# Working through an antibody interface with a YbjN domain protein

The target is a YbjN domain-containing protein from Sphingomonas parva, and the sequence used here may be a single domain of it.

Target sequence: MIFATALFAWLTLAGTPDAREEAIRSTQGDVEGYAYDTNVGLRRNGVTWGIVDAVGAGRCRTKFLLEEDHAVTVDWSAVTGVRGVKYEVELLARKPADTVAFELDLEDQARNFGEVFAYLVDACRG

The binder is an antibody Fv, starting from: VH: QVQLQQSGTELKKPGASVKISCKATGYVKTEHFMEWIKQRPGHGLEWIGEIYTSDGKTNYNENFKGKATFTANTSSNTVYMQLSSLTSEDSAVYYCARKGPNHALGYWGQGTLVTVSA VL: DIVMTQSQKFMSTSVGDRVSVTCKASQNIDNYLAWYQEKPGQSPKTLIYSASNRYSGVPDRFTGSASGTDFTLTITNVQSEDLAEYFCQQSYDYPWTFGGGTKLEIK

The site spans helical residues A35 to D37 and Q109, strand residues including T48, W49, V52, E67, E88 and E103, and loop residues including T38, N39, K86, Y87 and L104 to L106. Target residues carry no prefix, while antibody residues are marked HC (heavy chain) or LC (light chain) and numbered sequentially along each chain.

All structures and binding effects here are computed, and none is measured. Each variant is made from and compared with the best design so far, called the reference. At first this is the starting Fv, which cannot be placed reliably on the target.

## 1. HC P101R

The first replacement exchanges a CDR-H3 proline, with no assignable contacts, for a flexible, positively charged arginine. The variant ranks worse and is dropped. Its position on the target is also uncertain, so contacts offer no explanation.

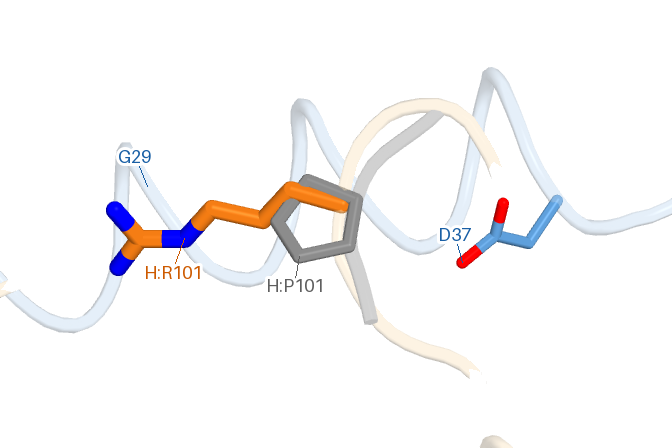
HC P101R near target G29 and D37, with the old binder laid onto the new pose, the old side chain gray, the new one orange and target residues blue. Here and below, any dashes link polar atoms that lie close in one sampled model; the text goes by what most predictions agree on, which may be fewer bonds.

## 2. HC E31I

In CDR-H1, an acidic residue with no known partner becomes a branched hydrophobic one. This is predicted to be deleterious. The binding mode remains unresolved, and the glutamate stays.

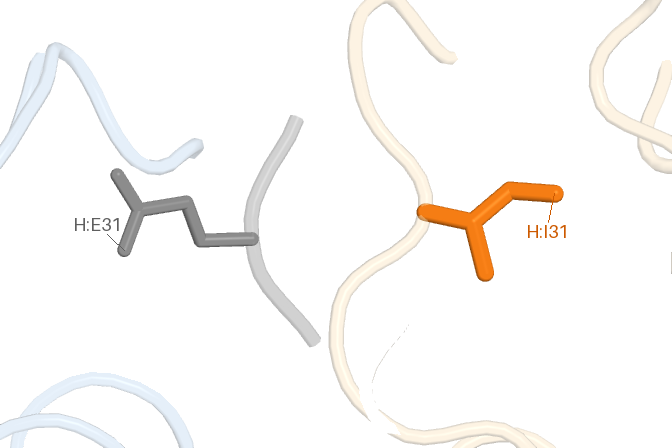
HC E31I, with the old binder laid onto the new pose and no target residue close enough to draw.

## 3. HC F33G

Glycine removes the whole side chain of HC F33, another CDR-H1 residue without defined contacts. The result is a predicted loss. Taking out a ring may loosen the loop, but there is no dependable model of the complex to check that against.

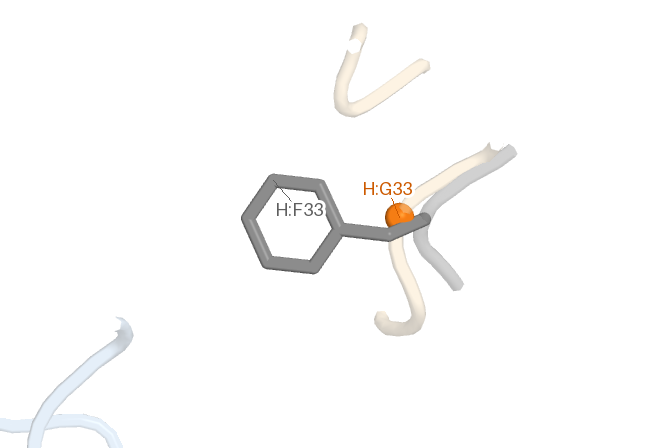
HC F33G, with the old binder superposed on the new pose and no target residue within drawing range.

## 4. HC Y27F

This replacement keeps the ring of HC Y27 in CDR-H1, whose partners are likewise unknown, and deletes its hydroxyl. The variant is predicted to bind more weakly. It has no settled placement either, so the cause is open and the starting Fv remains the reference.

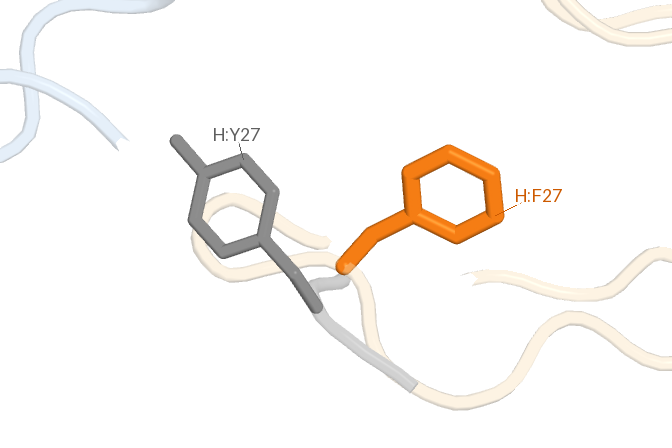
HC Y27F, with the old binder laid onto the new pose and no target residue near enough to show.

## 5. HC N102G and LC Y92F

Here an asparagine in CDR-H3 becomes glycine and a tyrosine in CDR-L3 loses its hydroxyl, neither having had assignable contacts. The variant ranks far better and becomes the reference.

A defined interface now appears. The backbone of HC G102 hydrogen-bonds to E103, and LC F92 grazes K86 and Y87. Glycine plausibly lets the loop approach the strand closely, but the two replacements arrive together and the credit cannot be divided.

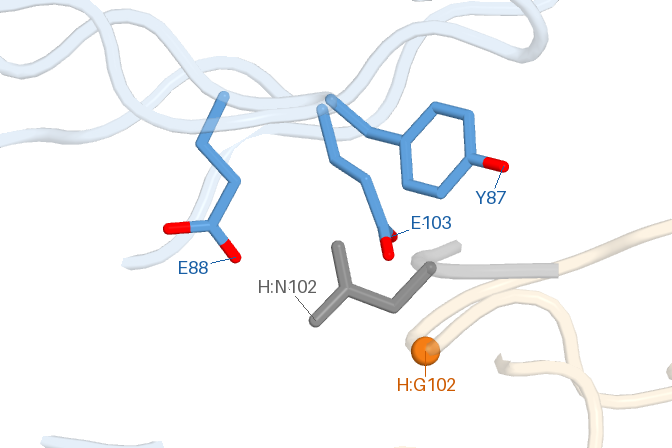
HC N102G with target Y87, E88 and E103.

## 6. HC Y107H and LC N53S

HC Y107 in CDR-H3 rests against E67 and hydrogen-bonds to it, while LC N53 in CDR-L2 only brushes G46. Shortening both gives a large predicted loss, and the pair is discarded.

HC H107 keeps the hydrogen bond without the packing, and LC S53 still brushes G46. Elsewhere, HC Y27 loses its packing with E67, HC E31 its packing with D37, and HC R98 its hydrogen bond to N39. The cost may lie in this wider loosening, which cannot be assigned to either replacement alone.

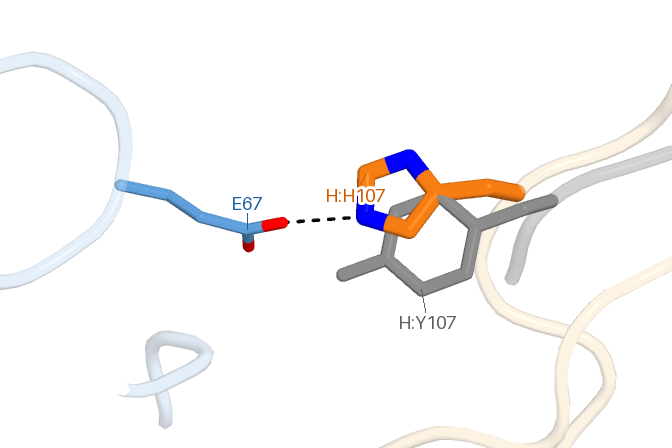
HC Y107H with target E67.

## 7. HC E31G and LC Y32L

HC E31 makes backbone-to-backbone hydrogen bonds with D37 and N39 and lies against D37 and T38. LC Y32, in CDR-L1, leans on K86 and Y87. With glycine and leucine in their places, the variant is predicted to bind far more weakly.

It no longer docks convincingly. Glycine could still make those backbone bonds, but it offers no side chain and makes the loop floppier, while leucine lacks a flat aromatic face. Either or both could be responsible, and neither is kept.

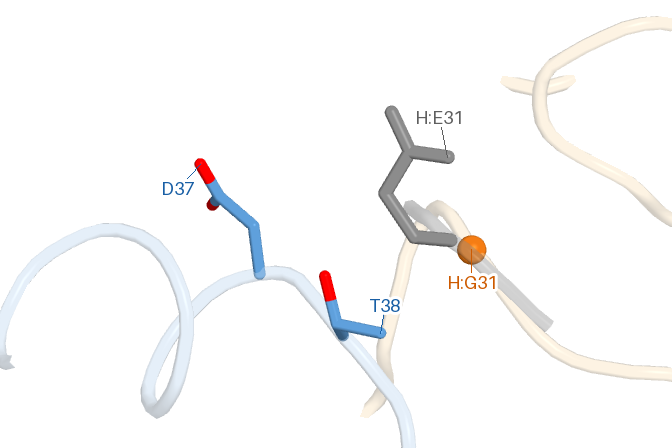
HC E31G with target D37 and T38.

## 8. HC G102H

Histidine puts a ring on the glycine whose backbone hydrogen-bonds to E103. This ranks far worse, so glycine stays.

HC H102 contacts E88, but the bond to E103 is gone. In CDR-H1, HC K29 loses its packing with N39 and its bond to the V52 backbone, and HC E31 its packing with D37. A bulky side chain probably prevents the close approach that glycine allows and shifts the rest of the interface.

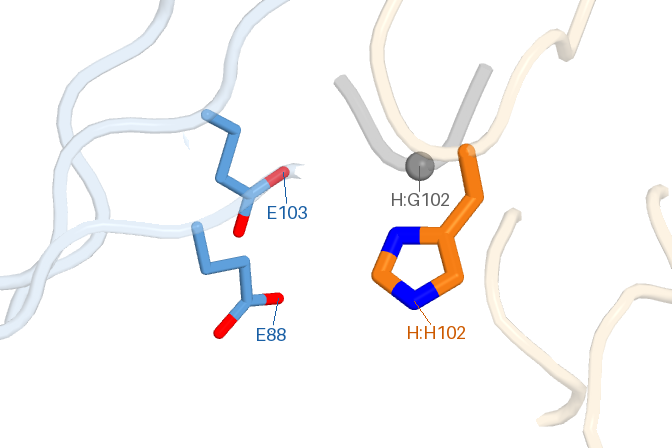
HC G102H with target E88 and E103, the old binder laid onto the new pose.

## 9. HC Y107V

The tyrosine that packs and hydrogen-bonds with E67 now becomes a small hydrophobic residue. The replacement is predicted to be neutral, and the reference is unchanged.

HC V107 has no lasting target contact. HC Y27 also leaves E67 and V52, but it settles against Y36, and LC D93 gains a salt bridge to K86. These gains may offset the losses. The E67 contacts therefore look dispensable, which cautions against blaming variant 6 simply on lost tyrosine packing.

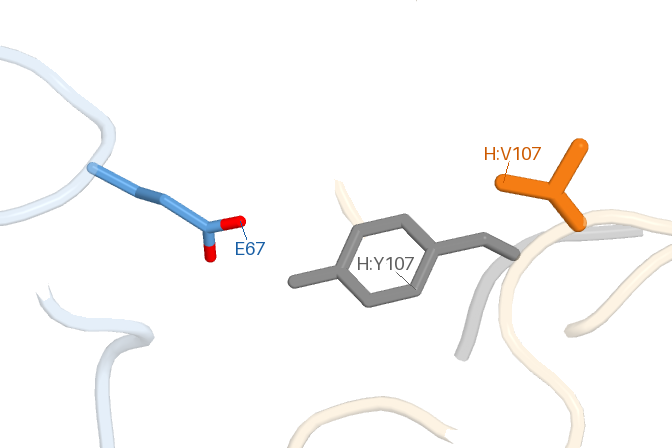
HC Y107V with target E67.

## 10. HC K29L

HC K29 in CDR-H1 hydrogen-bonds to the backbone of A35, Y36, T38, I51 and V52, and lies along Y36 through N39. Replacing it with leucine is predicted to be strongly deleterious.

The variant has no reliable placement and is rejected. The lysine's charged amine likely sits among backbone carbonyls, where the helix gives way to a loop. Leucine can neither reach as far nor donate side-chain hydrogen bonds.

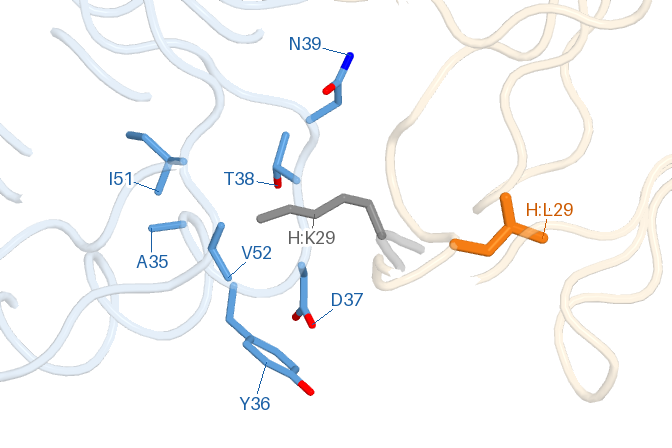
HC K29L laid onto the earlier design's pose, with target A35, Y36, D37, T38, N39, I51 and V52.

## 11. LC Y32N

This time the tyrosine against K86 and Y87 is changed on its own, to a short amide. The variant is predicted to bind more weakly and is set aside.

LC N32 makes no persistent contact. HC T30 gains a hydrogen bond to the D37 backbone, but HC E31 loses its packing with D37 and HC R98 its bond to N39. The cost could come from the missing ring contacts or from these more distant shifts.

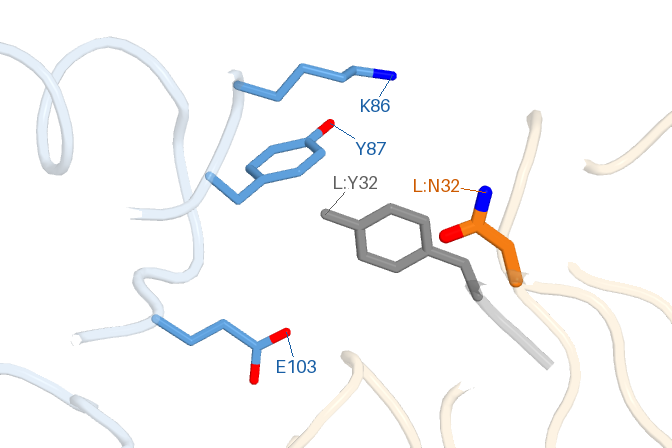
LC Y32N with target K86, Y87 and E103.

## 12. HC H103R

HC H103 in CDR-H3 contacts Y87, E103 and D105 and hydrogen-bonds to the L104 backbone. Arginine here is a predicted gain, and this variant becomes the reference.

HC R103 keeps the Y87 contact and bonds to the backbone of both L104 and D105. The LC F92 backbone gains a bond to Y87, while packing is lost between HC F33 and D105 and between LC Y32 and K86. Arginine's reach and extra donors probably suit this loop. Despite the nearby acids, its modelled bonds are to backbone, with no salt bridge.

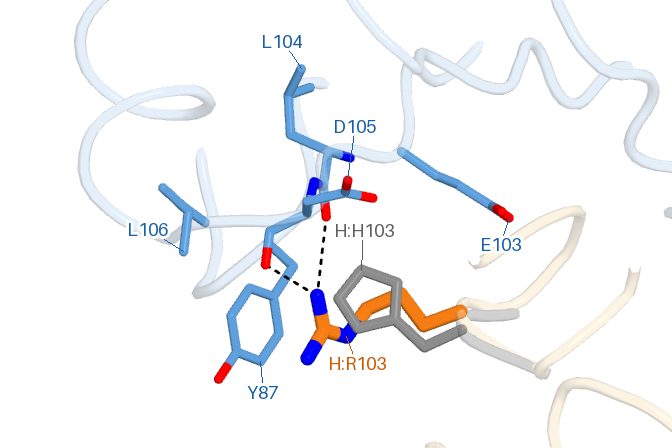
HC H103R with target Y87, E103, L104, D105 and L106.

## 13. HC F33L

In the reference, HC F33 touches only L106. With leucine in its place, the variant is predicted to bind more tightly and takes over as the reference.

HC L33 nestles against both D105 and L106, and its backbone hydrogen-bonds to D105. HC Y52 in CDR-H2 now contacts L106 too. A smaller hydrophobic side chain seems to let this loop come closer. Smaller is not always better, though, since glycine here ranks worse in the starting Fv.

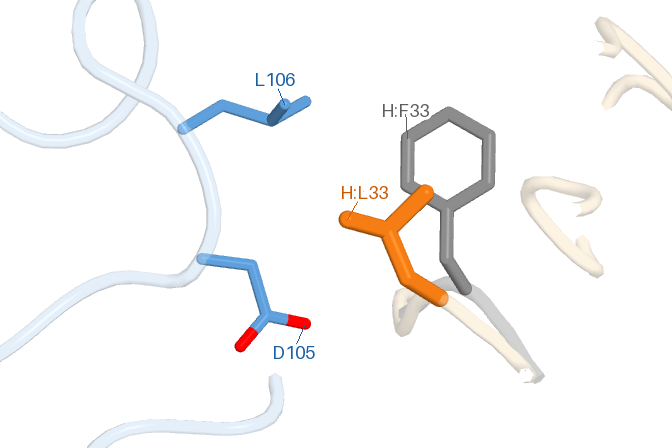
HC F33L with target D105 and L106.

## 14. LC D93I

LC D93 in CDR-L3 forms a salt bridge with K86 in the current reference. Exchanging it for isoleucine ranks worse, so aspartate is retained.

LC I93 finds no stable partner, and the neighboring LC F92 loses its backbone hydrogen bond to K86. The charge pair probably helps hold the two loops together, which a hydrocarbon side chain cannot do.

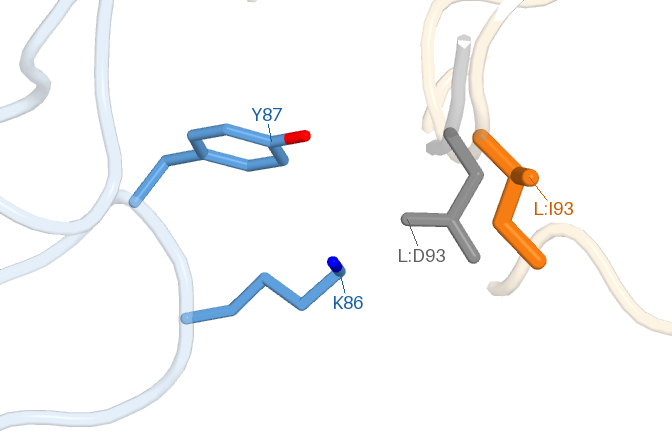
LC D93I with target K86 and Y87.

## 15. LC Y32Q

LC Y32, which now touches only Y87, becomes glutamine. Predicted binding is about the same, and the reference keeps its tyrosine.

LC Q32 has no consistent contact. LC F92 loses its packing with K86 and its backbone bond to Y87, and HC K29 its packing with N39, while HC P101 gains contact with W49. The ring may matter less now that it no longer touches K86. However, both the reference and the amide differ from variant 11, so the contrast has no certain cause.

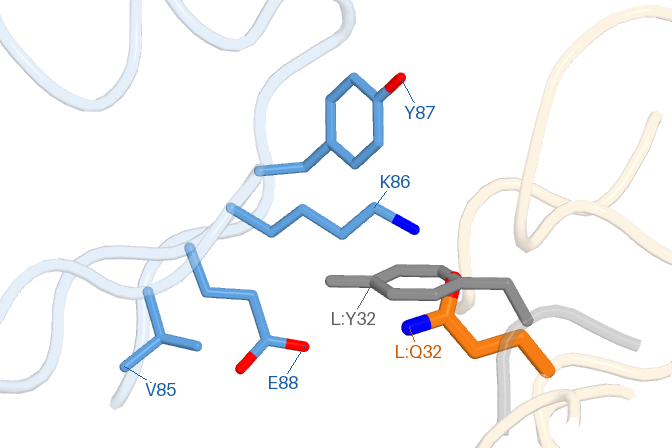
LC Y32Q with target V85, K86, Y87 and E88.

## 16. HC K29H

Histidine replaces the lysine that bonds to the backbone of A35, Y36, T38, I51 and V52. The outcome is a predicted loss, and lysine stays.

HC H29 keeps the bonds to Y36, T38 and I51 but misses A35 and V52. HC Y27 loses E67, and HC E31 loses its packing with T38 and comes near the like-charged D37. Histidine can donate hydrogen bonds, which may be why a defined complex survives here and not with leucine, but it is shorter than lysine and usually uncharged.

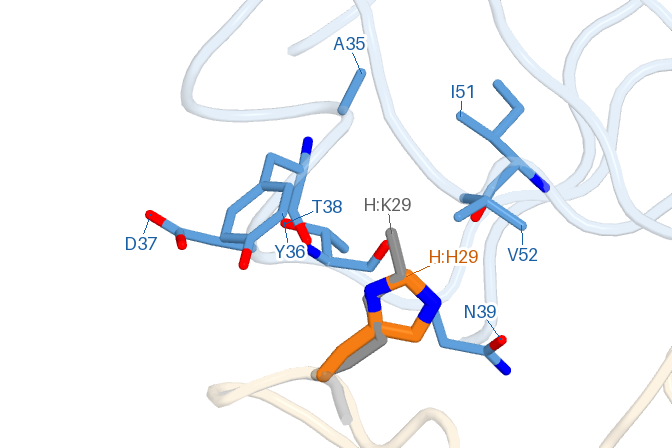
HC K29H with target A35, Y36, D37, T38, N39, I51 and V52.

## The resulting design

The best design is variant 13, carrying HC F33L, HC N102G, HC H103R and LC Y92F. It ranks far better than the starting Fv and has a confidently predicted interface.

Its sequence is: VH: QVQLQQSGTELKKPGASVKISCKATGYVKTEHLMEWIKQRPGHGLEWIGEIYTSDGKTNYNENFKGKATFTANTSSNTVYMQLSSLTSEDSAVYYCARKGPGRALGYWGQGTLVTVSA VL: DIVMTQSQKFMSTSVGDRVSVTCKASQNIDNYLAWYQEKPGQSPKTLIYSASNRYSGVPDRFTGSASGTDFTLTITNVQSEDLAEYFCQQSFDYPWTFGGGTKLEIK

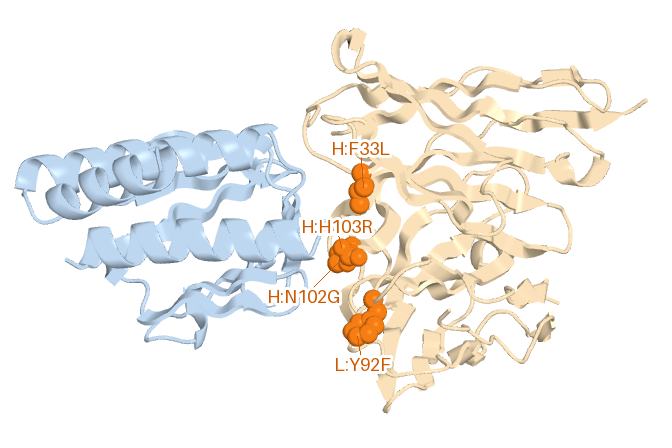
The whole final complex, with the target pale blue, the binder pale orange and side chains that differ from the start as orange spheres.

## What this target wants from a binder

The predictions favor a binder that engages the target's exposed backbone. Around A35 to N39, I51 and V52, that means a long, charged donor, lysine, at HC 29, supported by backbone bonds from HC T30 and HC E31. Along E103 to L106, they favor glycine at HC 102, arginine at HC 103 and a medium-sized hydrophobic residue, leucine, at HC 33.

At K86 and Y87, the favored arrangement is an acid at LC 93 beside the backbone bonds of LC F92, although that phenylalanine is never tested alone. Tyrosine is a reasonable default at LC 32 and HC 107, but glutamine and valine, respectively, are each predicted to be neutral in the reference where they are tried.

The predictions argue against shorter or nonpolar residues at HC 29, bulk at HC 102 and a hydrophobic residue in place of the LC 93 charge. They also discourage both paired changes, HC Y107H with LC N53S and HC E31G with LC Y32L, without showing which member of each is at fault.